Client: My target is the alpha-crystallin A chain from jawed vertebrates: RLSPPSQPTTTFGFQVRSDRDKFVIFLDVKHFSPEDLTVKVQEDFVEIHGKHNERQDDHGYISREFHRRYRLPSNVDQSALSCSLSADGMLTFSGPKIPSGLDAGHSERAIPVSREEKPSSAPSS

My starting design is a 64-residue minibinder: QRRRLYRATFIAIEEDEDNYAPLTIRYAVSEEDFLRLFLRDFREFYEENKDRAKSIRVYIEILQ

Computed backbone of the complex, before any changes:
Amino acid sequence: RLSPPSQPTTTFGFQVRSDRDKFVIFLDVKHFSPEDLTVKVQEDFVEIHGKHNERQDDHGYISREFHRRYRLPSNVDQSALSCSLSADGMLTFSGPKIPSGLDAGHSERAIPVSREEKPSSAPSS
Amino acid sequence: QRRRLYRATFIAIEEDEDNYAPLTIRYAVSEEDFLRLFLRDFREFYEENKDRAKSIRVYIEILQ
Repeated sequence: RLSPPSQPTTTFGFQVRSDRDKFVIFLDVKHFSPEDLTVKVQEDFVEIHGKHNERQDDHGYISREFHRRYRLPSNVDQSALSCSLSADGMLTFSGPKIPSGLDAGHSERAIPVSREEKPSSAPSS
Repeated sequence: QRRRLYRATFIAIEEDEDNYAPLTIRYAVSEEDFLRLFLRDFREFYEENKDRAKSIRVYIEILQ
């Protein structure tokens, strides 16, 4: 028993943060690439769908498909939503909240999933 | 070892039914590998969902 303690003290499976200024979802999708993921906003919901077909090691084929749906607060600016996937496989979906009294109607919007580049300056926490 | 087709469906059900998270995994693997991989995948799913889920359901199908 000489290994350092490497257990993560915080595990991001699915976390939602909503305060007065912004709304954020963190979702661990480490098994998926951006092309495997679909993020859509329709009415007041975000839907995250992932599907892949991959081989794992020498064990044969394994494929996964998941869905996750979550209600957005009504005061989120749906025209300013963004979504990114980190190198660690963490999907971050976020948007600012608008002041009350300014609402925009939306029916459906696809949110691009972009891959974070590996810049010369590493992404800070 | 001869490969077979297995399908495992994991469903975490939260108190708000709009917030359930189905996961389907298909395995084309030997029986010995399936048992090991299924347990690994279930443990991961359980750890990701245990704090939010009210219940977790598991279905296993042997397809061939």

How does it sit?

Consultant: Every structure and binding verdict here comes from computation, not measurement. The binder's second strand runs antiparallel to a target strand, with binder Pro22, Thr24, Arg26 and Ala28 making backbone hydrogen bonds to target His67, Glu65, Ser63 and Tyr61. The binder's first helix adds salt bridges, from Asp41 to target Arg64 and from Glu44 to target Lys30. Each candidate is compared with the reference, the best design so far.

Client: Evaluate R26A: better binder, worse binder, or equivalent?

Consultant: A worse binder, as predicted. Alanine keeps this strand position's backbone bond to target Ser63, but binder Glu44 loses its hydrogen bond to target His31. Alanine's weaker preference for strands may contribute.

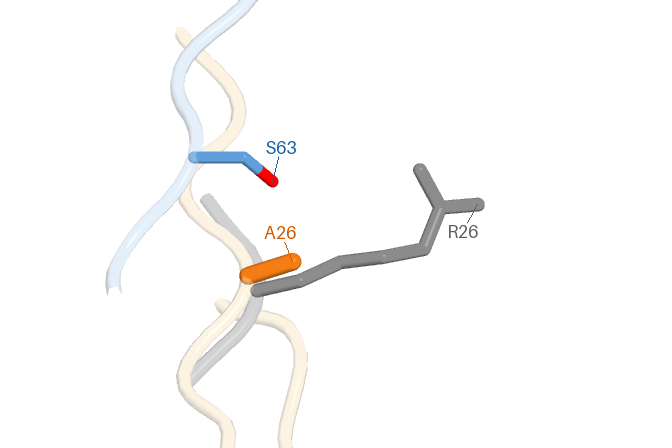
R26A beside target Ser63, with the old side chain gray, the new one orange and target residues blue. Each close-up shows one of several predicted models, with close polar atoms joined by dashes; only those that persist from model to model count as bonds in the text.

Client: Is E44L an improvement or a regression?

Consultant: A predicted regression. On the binder's helix, Glu44 pairs with target Lys30 and hydrogen-bonds to His31. Leucine can do neither and finds no lasting partner, and the bridge from binder Asp41 to target Arg64 also goes.

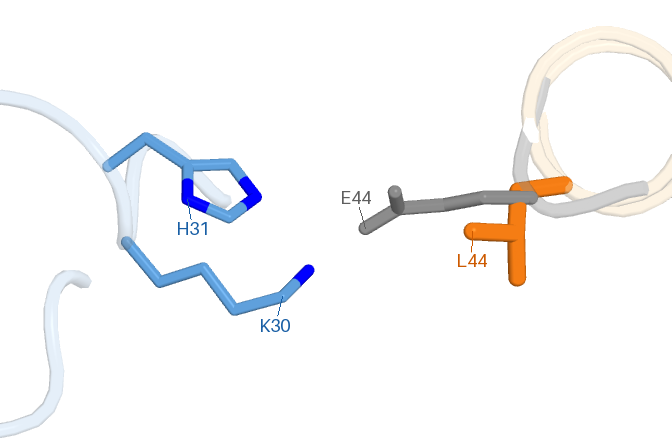
E44L with target Lys30 and His31.

Client: Would swapping the reference for D41P improve our hit?

Consultant: No, a large predicted setback. Binder Asp41 bridges to target Arg64, whereas the proline candidate cannot be reliably placed on the target. Proline removes the charge and probably disrupts the helix too.

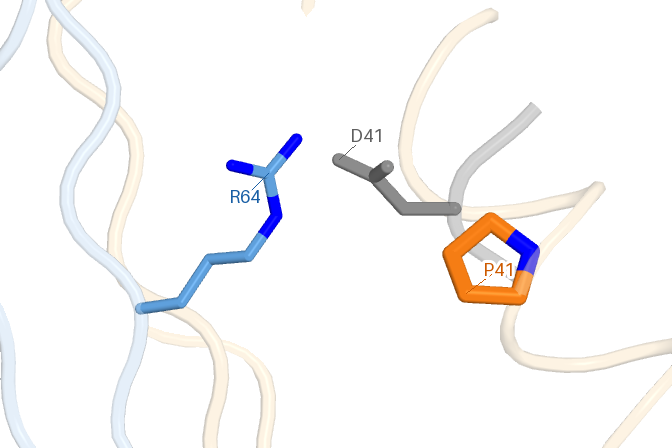
D41P with target Arg64.

Client: With Y27H, does the binder hold on any differently?

Consultant: Yes, its modelled hold weakens. Histidine still lies against target Ile62, and binder Ile25 joins it there, but binder Asp41 loses its bridge to target Arg64. A smaller, more polar ring may suit this hydrophobic strand contact less well.

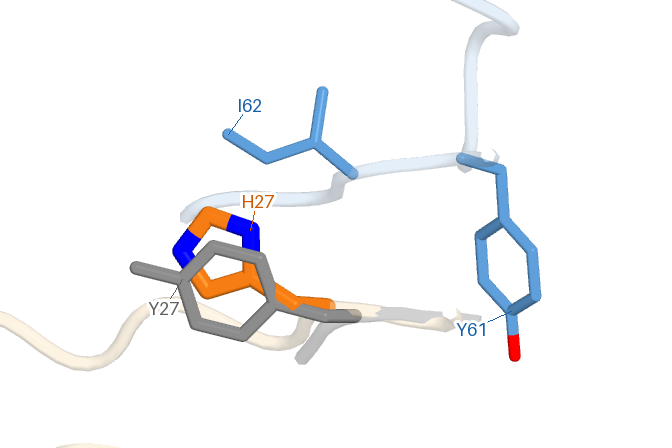
Y27H with target Tyr61 and Ile62.

Client: Is R3H better, worse, or equivalent?

Consultant: About equivalent in predicted binding. Either side chain in this binder loop only grazes target His59 and Gly60, so the reference stays.

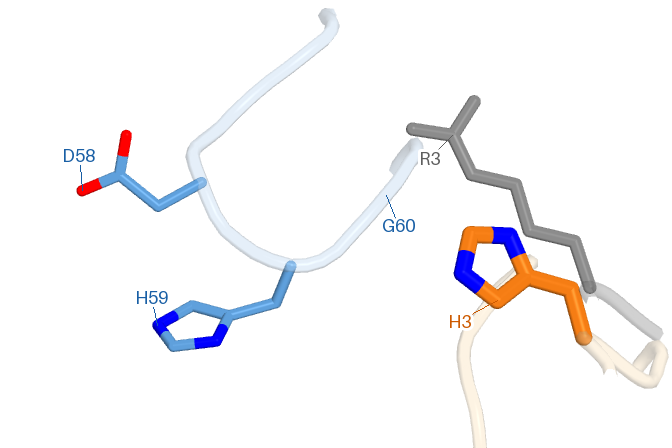
R3H with target Asp58, His59 and Gly60.

Client: In terms of binding, is N19L an improvement or a regression?

Consultant: A computed regression. Binder Asn19, in a loop, rests against target Tyr70, and leucine reaches both Tyr70 and Arg69. The contacts don't explain the decline.

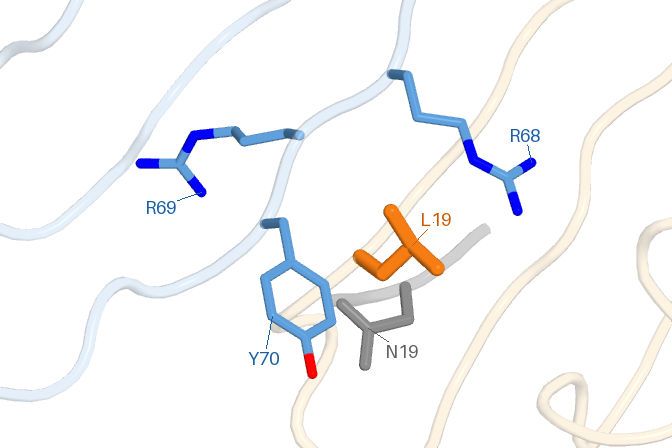
N19L with target Arg68, Arg69 and Tyr70.

Client: Would switching to E14Q improve our hit?

Consultant: No, a setback is expected. Binder Glu14, in a loop, only brushes target Arg68, and neutral glutamine has no lasting contact. The binder's Asn19 and Glu44 gain packing on target Phe14 and Lys30, but its Glu48, Asn49 and Arg52 lose contacts with target Gly13, Arg68 and Phe14. The charge may help position this region.

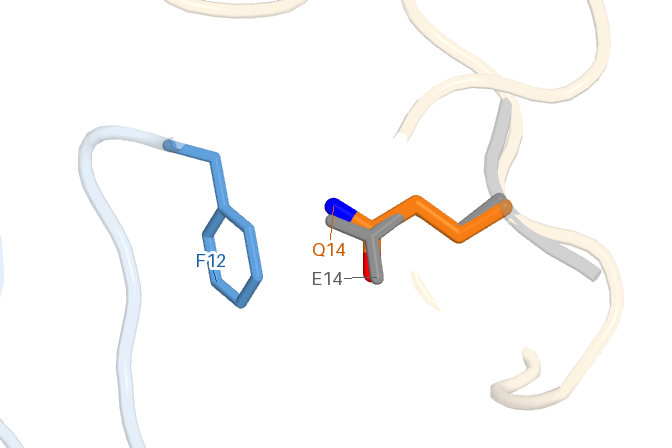
E14Q with target Phe12, the old binder overlaid on the new pose.

Client: If we swap in A28P, does the hold change?

Consultant: Yes, it loosens in the prediction. Proline touches target Tyr61 but loses alanine's backbone bond to it, plausibly because proline has no amide hydrogen for strand pairing. Binder Ile25 gains contact with target Ile62, while the helix loses links to target His59, Arg64 and His31.

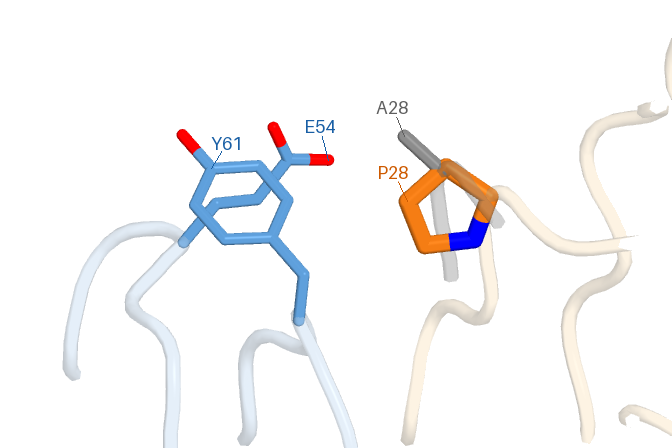
A28P with target Glu54 and Tyr61.

Client: Evaluate N19F: better, worse, or equivalent?

Consultant: Predicted to bind worse. Phenylalanine gives up the loop's packing against target Tyr70 and only skims Arg69. Since leucine also fares worse, a small polar residue seems preferable here.

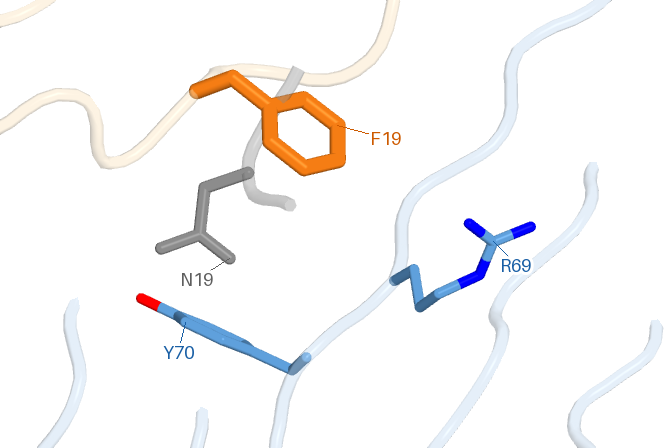
N19F with target Arg69 and Tyr70.

Client: Is A21T an improvement or a regression over the reference?

Consultant: A modelled regression. Binder Ala21, on the pairing strand, lightly touches target His67 and Arg68. Threonine adds a hydrogen bond to that arginine, and binder Arg3 meets target Tyr61, so the contacts leave this result unexplained.

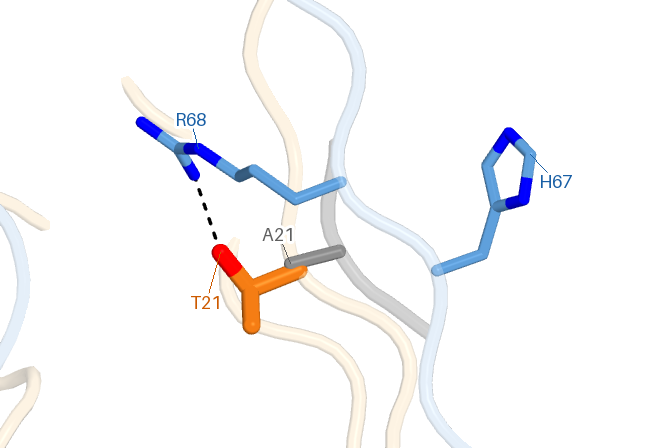
A21T with target His67 and Arg68.

Client: Would A28R improve our hit?

Consultant: Yes, a predicted improvement. Arginine keeps the backbone bond to target Tyr61 and adds a salt bridge to target Glu54. Its long, positive side chain probably helps by reaching that acid while, unlike proline, preserving the strand pairing. This candidate becomes the reference.

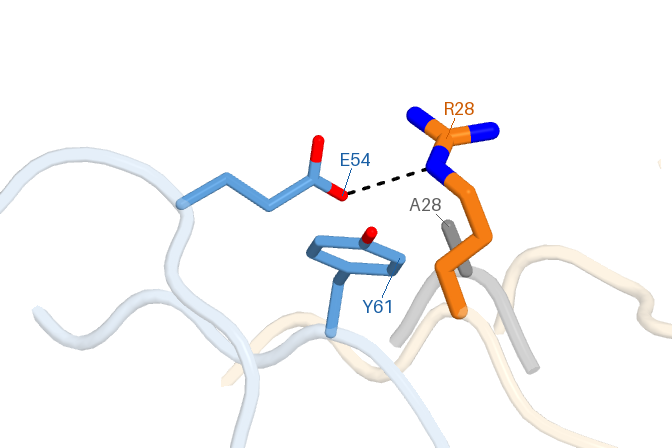
A28R with target Glu54 and Tyr61.

Client: If we add A21D, does the binder hold on differently?

Consultant: Yes, less well in the model. In the new reference, binder Ala21 sits against target Arg68, but aspartate contacts target His67 instead. The binder's loop loses salt bridges from Glu14 to target Arg68 and Asp16 to target Arg71, along with Asp18's contact with target Phe45. Taken with threonine, this suggests the position prefers something small and nonpolar.

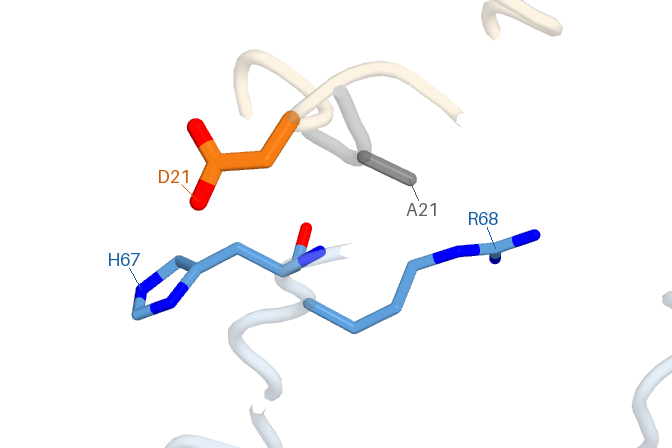
A21D with target His67 and Arg68.

Client: Is L23I a better, worse, or equivalent binder?

Consultant: Worse, by prediction. On the strand, binder Leu23 nestles against target Phe66, while isoleucine scarcely reaches it or Glu65. The same loop contacts with target Arg68, Arg71 and Phe45 disappear. Branching nearer the backbone probably fits this spot poorly.

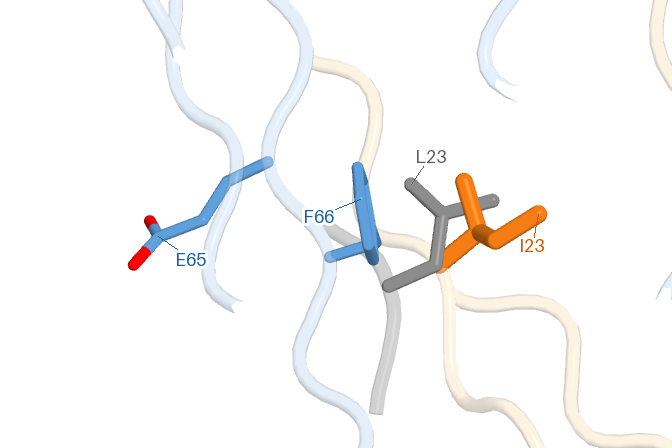
L23I with target Glu65 and Phe66.

Client: Is L37H an improvement or a regression?

Consultant: Neither; it is predicted to perform on par. This helix position trades contact with target Asp58 for Ile62, and binder Tyr20 gains packing against target Arg69. The edit is not kept.

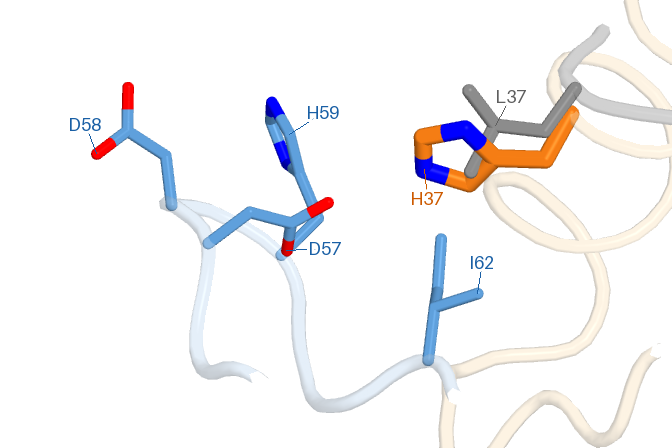
L37H with target Asp57, Asp58, His59 and Ile62.

Client: Would swapping in R52M improve our hit?

Consultant: No, a computed setback. From the helix, binder Arg52 lies against target Phe14 and hydrogen-bonds to Tyr70, and methionine keeps neither contact. Binder Glu48 gains a bridge to target Lys30, but the loop loses links to target Arg71 and Phe45. Arginine's combination of reach and a polar tip seems to matter.

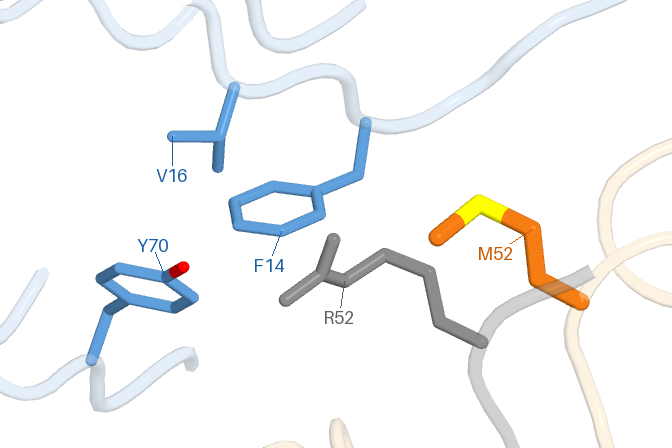
R52M with target Phe14, Val16 and Tyr70.

Client: With P22E, is the hold any different?

Consultant: Yes, it is predicted to hold on far better. Glutamate keeps the backbone bond to target His67 but loses proline's packing there. Binder Tyr20 gains contact with target Arg69, while binder Glu14 loses its bridge to target Arg68. These shifts hardly explain so large a gain, though removing proline may let the strand pair more regularly. This candidate becomes the reference.

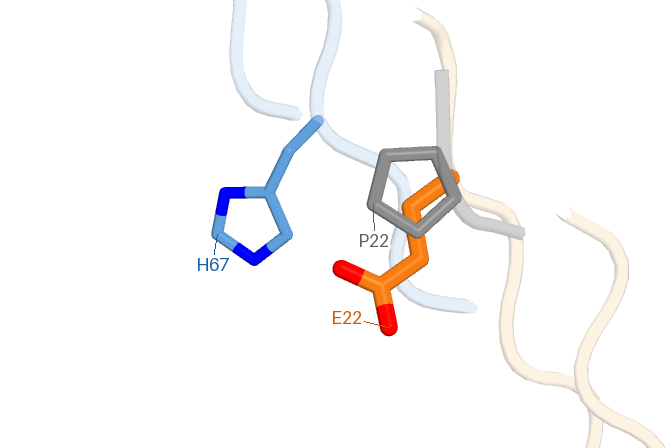
P22E with target His67.

Client: Evaluate R26M: better, worse, or equivalent?

Consultant: Roughly equivalent in the prediction, so the reference stands. The strand's backbone bond to target Ser63 persists. Given alanine's earlier decline, side-chain length or strand preference may matter more here than charge.

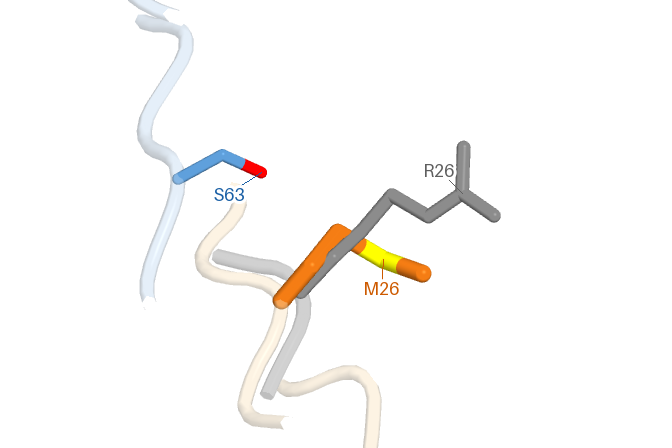
R26M with target Ser63.

Client: Which design is best overall?

Consultant: P22E+A28R, which has a confidently modelled interface and is predicted to bind far better than the start: QRRRLYRATFIAIEEDEDNYAELTIRYRVSEEDFLRLFLRDFREFYEENKDRAKSIRVYIEILQ

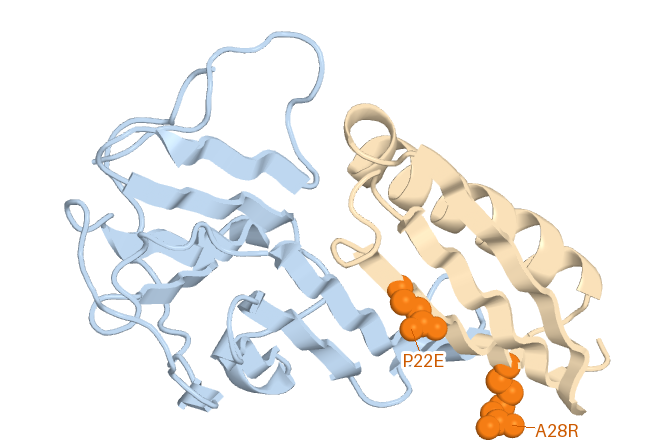
The final complex, with the target pale blue, the binder pale orange and the P22E+A28R side chains as orange spheres.

Client: What does this target want from a binder?

Consultant: The predictions favor a continuous strand, with binder positions 20, 22, 24, 26 and 28 paired to the backbone of target Arg69, His67, Glu65, Ser63 and Tyr61. Along it, they favor alanine at 21, glutamate over proline at 22, leucine at 23 against target Phe66, a long side chain at 26, tyrosine at 27 against target Ile62, and arginine at 28 reaching target Glu54.

Around that strand, they favor keeping the binder's acidic Glu14, Asp41 and Glu44, the last paired with target Lys30. They also favor binder Asn19 and Arg52 beside target Tyr70, with the arginine covering target Phe14 and Val16. In the final model, binder Asp16 and Asp18 engage target Arg71, and binder Glu48 and Asn49 engage target Arg68, though no candidate tests these directly.

The predictions argue against proline in the pairing strand or at helix position 41, hydrophobic replacements at binder positions 19, 44 and 52, and assuming that an added contact means a better design.